# Tuning a minibinder against acetylornithine aminotransferase

Our target was acetylornithine aminotransferase from Actinomycetes.

Target sequence: MCTAAALAVLRTLATEGLVRRADVLGKTLRQGIESLGHPLVDHVRGRGLLLGIVLTAQQAKTAEAAARDAGYLVNAAARDVIRLAPPLIITEAQLDGFVHALPGILDTAGAQT

Starting binder: SFEKFYKAYKKADSLAWRILEDDDDDDDDDDEVIAAAILELDPETPTVTVIILRRLGGGEEVATQFTVSA

The two are predicted to dock like this:
């Protein structure tokens, strides 16, 4: 009995930290992307660290390839949507690195016309 | 291989988004998916582990996780 109760408490505490982390980092990532003002970014949707960038053109596959070449995993979920699923343990510095790399990634994708 | 790992990554992303999109289903109005995220990436196996964070009707927050392979 005590072992099962102790595991439930540990999971609850870990979950509360993870929820807060996902919320804080997700807001930081969304705000960073929106602040770029990049012409290929129409809007950002999603929840927590699961965000989708809706593009103004059908450049998602070229953006995925450019991101991969820059060392970032994203998913072209539609012709005009790239989805981000950063790992929950990602640091703020790594998120900032992605946001700073994103204009070049999108510029490369836009040049593939 | 990296291509198998990337396939697992895309599969995990799609499953996590499907869970988020199903959050407003009428099945259970007391439980809410708060977030879905990748917990761990293992490029050697390869696998991707997804964590689903929920708030129960009593306010308790719980996590479940699953691992995706290519």
């Amino acid at each position: 009995m005590c072992t099962a109760a102790a595991l439930a408490v540990l999971r609850t505490l870990a979950t509360e930290g993870l929820v807060r982390r996902a919320d804080v980092l997700g807001k930081t990532l969304r705000q960073g992307i929106e602040s770029l003002g990049h012409p290929l970014v129409d809007h950002v949707r999603g929840r927590g660290l699961l965000l989708g960038i809706v593009l103004t053109a059908q450049q998602a596959k070229t953006a995925e390839a450019a991101a991969r070449d820059a060392g970032y995993l994203v998913n072209a979920a539609a012709r005009d949507v790239i989805r981000l699923a950063p790992p929950l343990i990602i640091t703020e510095a790594q998120l900032d690195g992605f946001v700073h790399a994103l204009p070049g990634i999108l510029d490369t994708a836009g040049a593939q016309t | 291989s990296f291509e198998k790992f990337y396939k697992a990554y895309k599969k995990a992303d799609s499953l996590a988004w499907r869970i988020l999109e199903d959050d407003d289903d009428d099945d259970d109005d007391d439980d809410e998916v708060i977030a879905a995220a990748i917990l761990e990436l293992d490029p050697e196996t390869p696998t991707v582990t997804v964590i689903i964070l929920r708030r129960l009707g009593g306010g308790e927050e719980v996590a479940t996780q699953f691992t995706v392979s290519a």

Every structure and binding change here was predicted by computation, and none was measured.

## A binder loop and the first strand

We began with Asp29→Gly in the binder, and predicted binding was essentially unchanged. Neither residue at this loop position kept a steady hold on the target, so the starting design remained the current lead.

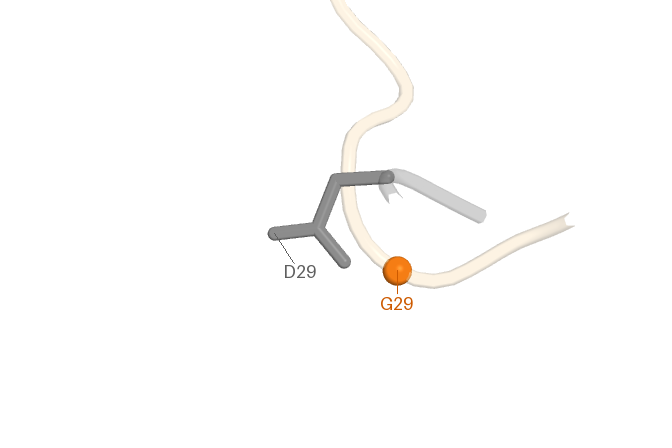
Asp29→Gly, with the old side chain gray and the new orange; target residues, blue in close-ups, are too distant to appear here. Dashes in these pictures mark polar contacts in a single prediction; the text goes by what most predictions agree on, which may be fewer bonds.

Ile34→Leu, on the first strand, was predicted to strengthen binding and was carried forward. Both isomers rested against target Val19, while binder Asp13 stopped packing against target Asn75 and binder Asp23 lost its salt bridge to target Arg47. Leucine's shape may have fitted better, but the contacts did not explain the gain.

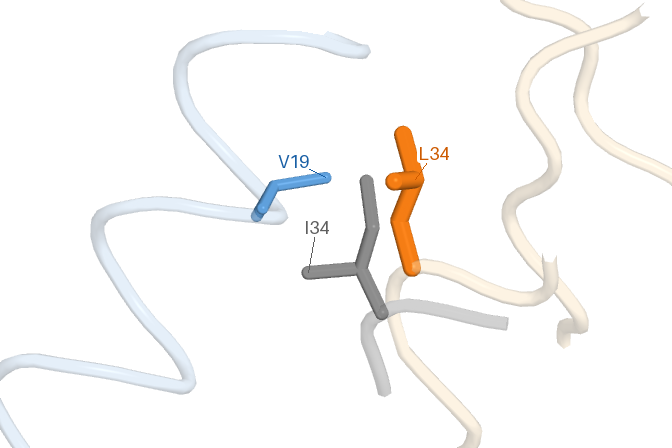
Ile34→Leu beside target Val19.

## Along the binder's helix

Next came Tyr6→Leu, whose predicted effect was negative. Tyrosine had lain against target Glu64, Arg68 and Leu73 and hydrogen-bonded to the backbone of target Val74. Leucine reached only Leu73, which binder Phe2 no longer touched. A shorter side chain without a hydroxyl probably could not span this patch, and tyrosine stayed.

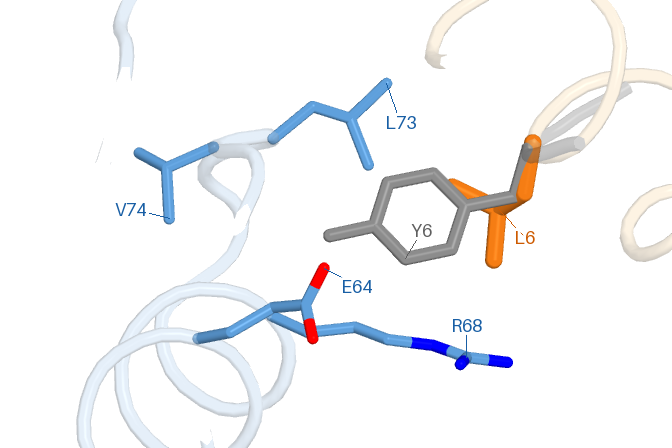
Tyr6→Leu with target Glu64, Arg68, Leu73 and Val74.

Farther along the helix, Leu20→Ile was expected to hurt and was set aside. Either residue met target Arg47 and Leu50. Salt bridges formed nearby, but binder Phe5, Tyr6 and Asp13 lost their packing with target Leu73, Glu64 and Ala85, respectively. Perhaps branching close to the backbone shifted the helix in this particular sequence.

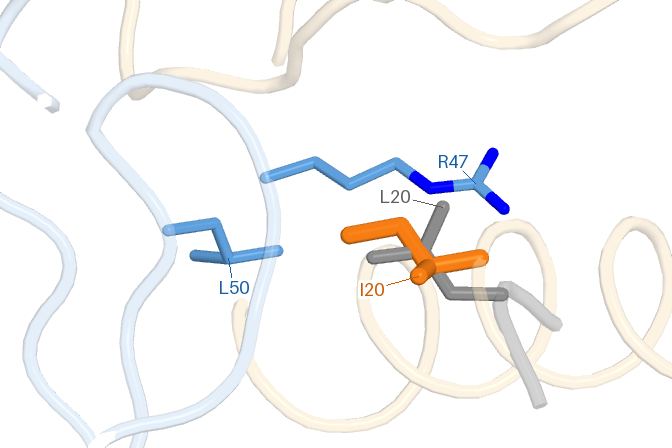
Leu20→Ile with target Arg47 and Leu50.

With Ala16→Trp + Leu20→Thr + Ala36→Lys, the binder was predicted to bind far more weakly. In the current lead, Ala16 and Leu20 sat against target Leu50, and Ala36 grazed it from the first strand. The variant could not be placed reliably. Bulk, polarity and charge might all have disturbed that greasy spot, but we could not single out one replacement.

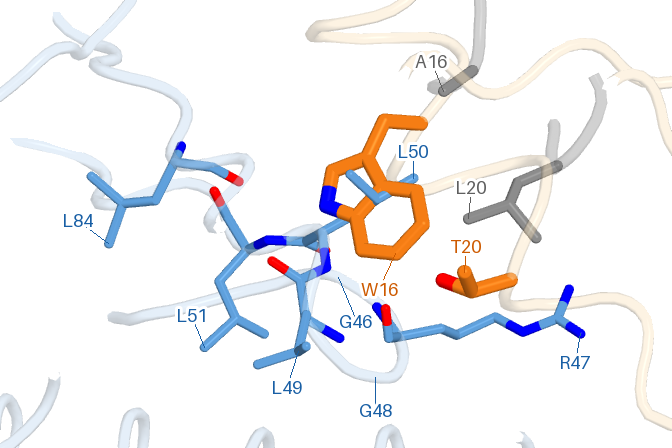
Ala16→Trp + Leu20→Thr, superimposed on the earlier design's pose, near target Arg47, Leu50 and Leu51.

Asp24→Glu made no appreciable difference to predicted binding. Both acids formed a salt bridge with target Arg47, suggesting that the extra length added little. We stayed with aspartate.

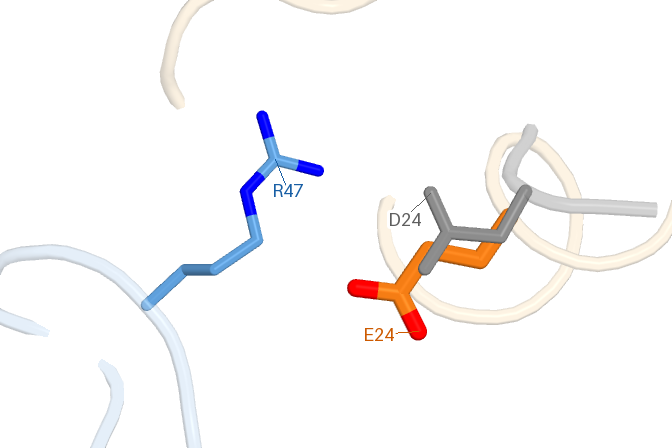
Asp24→Glu with target Arg47.

The following round, Tyr6→His + Ser14→Pro, had a strongly negative predicted effect and was discarded. No trustworthy bound arrangement emerged. The pair removed the tyrosine's broad contact surface and a serine that had hydrogen-bonded to target Arg83. Proline also tends to break helices, so either replacement could have been responsible.

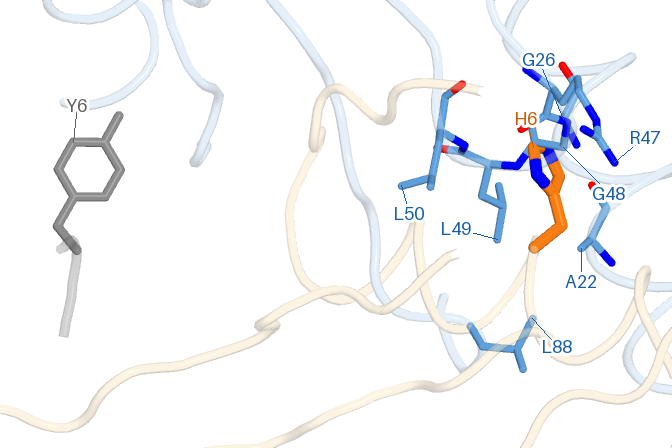
Tyr6→His, with the variant overlaid on the earlier design's pose and target residues including Arg47, Leu50 and Leu88.

## The second strand

Leu53→Phe was expected to help, and it joined the current lead. Leucine had touched target Leu18 and Val19; phenylalanine kept those neighbors and extended to target Thr15 and Leu88. The larger ring plausibly covered more of this mostly nonpolar surface.

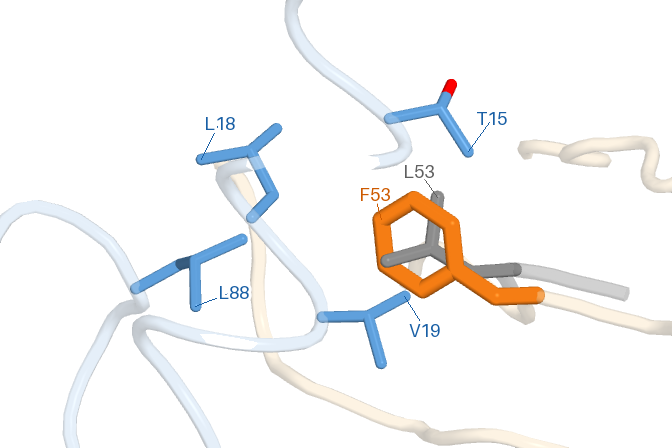
Leu53→Phe among target Thr15, Leu18, Val19 and Leu88.

## The helix and the third strand

Phe5→His + Tyr9→Phe + Glu61→His was predicted to weaken binding sharply and went no further. Binder Phe5 and Tyr9 had both leaned on target Leu73, with Tyr9 also hydrogen-bonding to the target backbone at Leu73 and Ala85. Glu61, on the third strand, had merely brushed target Glu16. Losing the tyrosine hydroxyl was one plausible cause, but without a dependable structure or separate tests, that remained a guess.

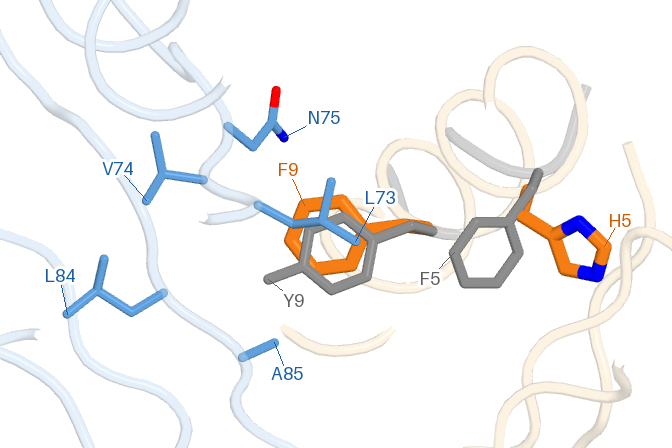
Phe5→His + Tyr9→Phe near target Leu73, Val74 and Ala85.

The variant carrying Ala16→Leu + Leu20→Ile + Glu61→Leu was predicted to bind more tightly and became the current lead. Binder Leu16 and Ile20 both met target Leu50, Ile20 also touched target Arg47, and Leu61 settled against target Glu16. Meanwhile, binder Tyr9 and Ala37 slipped off target Ala85 and Leu88, respectively.

Remember that Leu20→Ile alone had been expected to hurt. Its companions may have compensated, by covering target Leu50 better or removing an acid near target Glu16, although the binder had also acquired Phe53 by then.

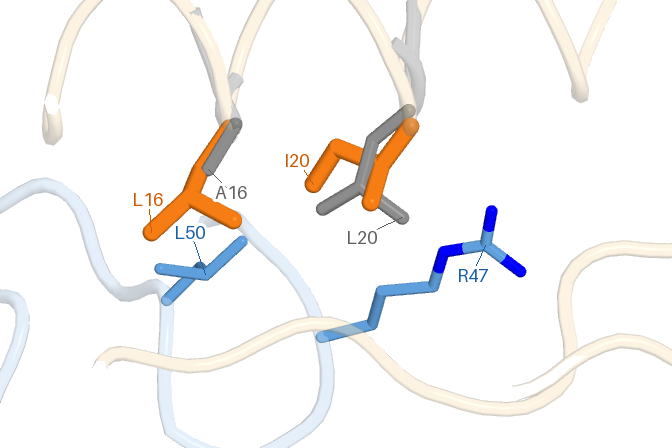
Ala16→Leu + Leu20→Ile with target Arg47 and Leu50.

Tyr9→His was expected to hurt a great deal, so tyrosine was retained. Histidine still touched target Leu73, but lost the hydrogen bond to its backbone and the packing against target Val74. Binder Tyr6 also lost its hydrogen bond to Val74 and its contact with target Glu64. Tyr9's reach therefore seemed to help seat the neighboring turn as well.

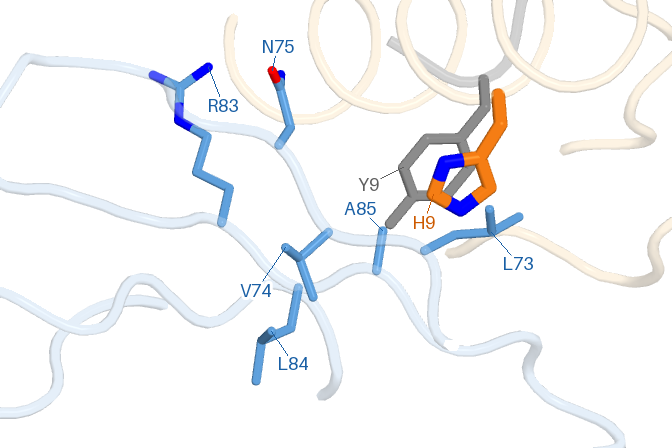
Tyr9→His near target Leu73, Val74, Asn75 and Ala85.

## Around target Arg47 and Val19

Asp24→Glu came up again in the newer background, and its predicted effect was neutral. The salt bridge to target Arg47 survived as before, and the current lead kept Asp24.

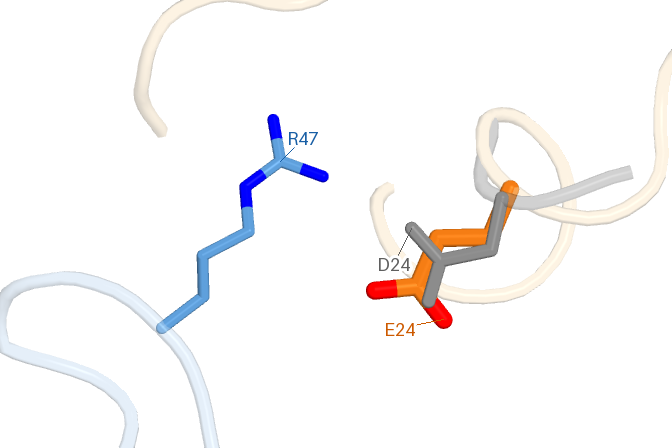
Asp24→Glu beside target Arg47.

Leu34→Glu left predicted binding about where it was and was not adopted. Glutamate only skimmed target Val19, but binder Leu61 now reached that valine, and binder Arg55 paired with target Glu16. Those gains may have offset both the poorer packing and a lost salt bridge between binder Asp23 and target Arg47.

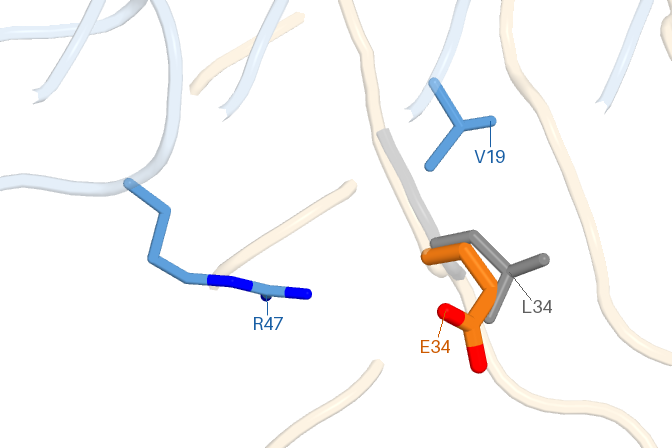
Leu34→Glu with target Val19 and Arg47.

## The middle of the helix and the strands

For Asp13→Val + Trp17→Phe, the predicted effect was positive, and both replacements were kept. Aspartate had made a hydrogen bond to target Asn75 and a salt bridge to target Arg83; valine instead nestled against target Arg83 and Ala85. Phenylalanine retained tryptophan's contacts with target Leu50, Leu51 and Arg83, while giving up Gly46 and Gly52.

Why might surrendering a salt bridge pay? Stripping water from a charge can cost more than the pairing returns. The smaller ring might also have fitted more easily, and this round could not separate those explanations.

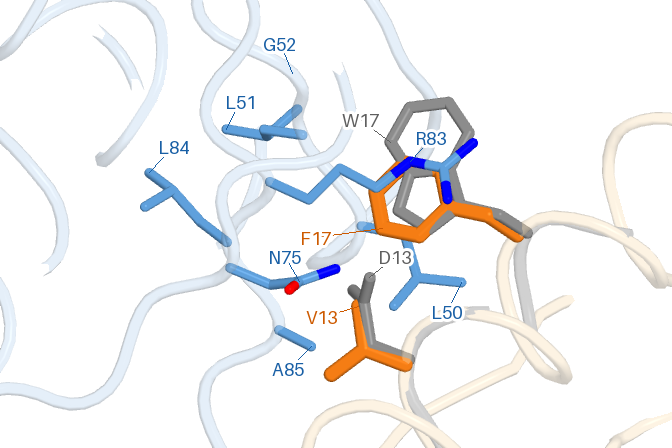
Asp13→Val + Trp17→Phe near target Leu50, Leu51, Asn75, Arg83 and Ala85.

Back on the second strand, Phe53→Asp was predicted to weaken binding greatly and was dropped. Aspartate still reached target Thr15 and Val19 but lost Leu18 and Leu88. It probably left nonpolar surface uncovered while putting a charge in unwelcoming surroundings.

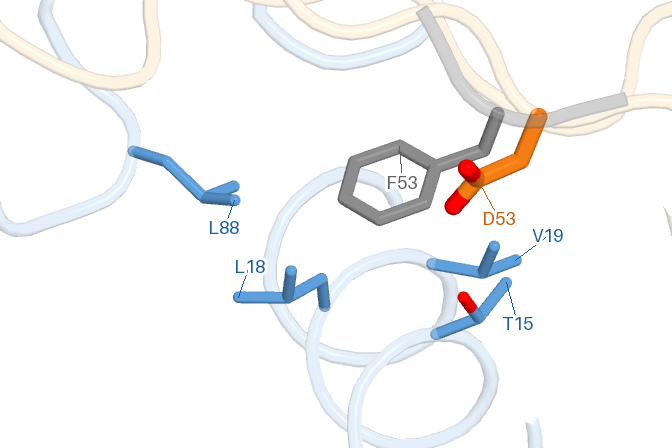
Phe53→Asp among target Thr15, Leu18, Val19 and Leu88.

Val13→Gln + Leu34→Ala was expected neither to help nor to hurt, and the current lead stood. Glutamine kept valine's neighbors and added hydrogen bonds to target Asn75 and the backbone of target Arg83. Alanine still touched target Val19, now joined by binder Leu61. Both replacements may have been tolerated, or their effects may have cancelled.

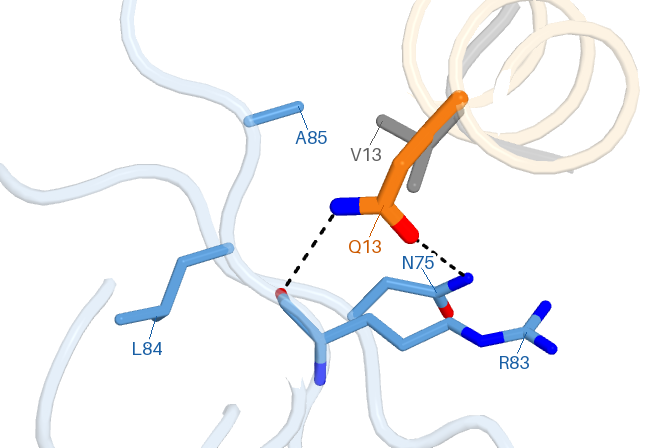
Val13→Gln with target Asn75, Arg83, Leu84 and Ala85.

## The whole interface

The best design carried Asp13→Val + Ala16→Leu + Trp17→Phe + Leu20→Ile + Ile34→Leu + Leu53→Phe + Glu61→Leu. It was predicted to bind far more tightly than the start, with a confidently modelled interface.

Final binder: SFEKFYKAYKKAVSLLFRIIEDDDDDDDDDDEVLAAAILELDPETPTVTVIIFRRLGGGELVATQFTVSA

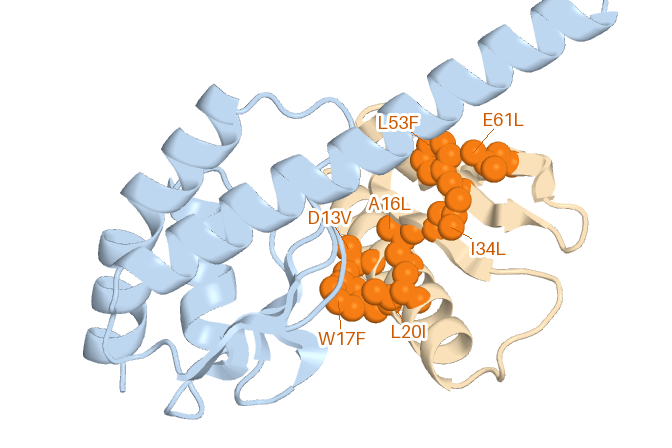
The final complex, with the target pale blue, the binder pale orange and side chains that differ from the start as orange spheres.

So what did this target want? The predictions favored tyrosines at binder positions 6 and 9, combining packing around target Leu73 with hydrogen bonds to the target backbone. They favored phenylalanine at position 53, spread across target Thr15, Leu18, Val19 and Leu88. They also favored a nonpolar helix face of Val13, Leu16, Phe17 and Ile20 over target Leu50 and Arg83, along with binder Leu61, although these gains came only in combinations.

Binder Val33 and Ile38 supplied backbone hydrogen bonds but were never varied. Position 24 accepted either acid, position 29 accepted glycine, and position 34 appeared tolerant in later designs.

The predictions argued against shortening either tyrosine, placing an acid at position 53, or introducing Ile20 alone. Less directly, they cautioned against proline within the helix and against very bulky or polar side chains around target Leu50.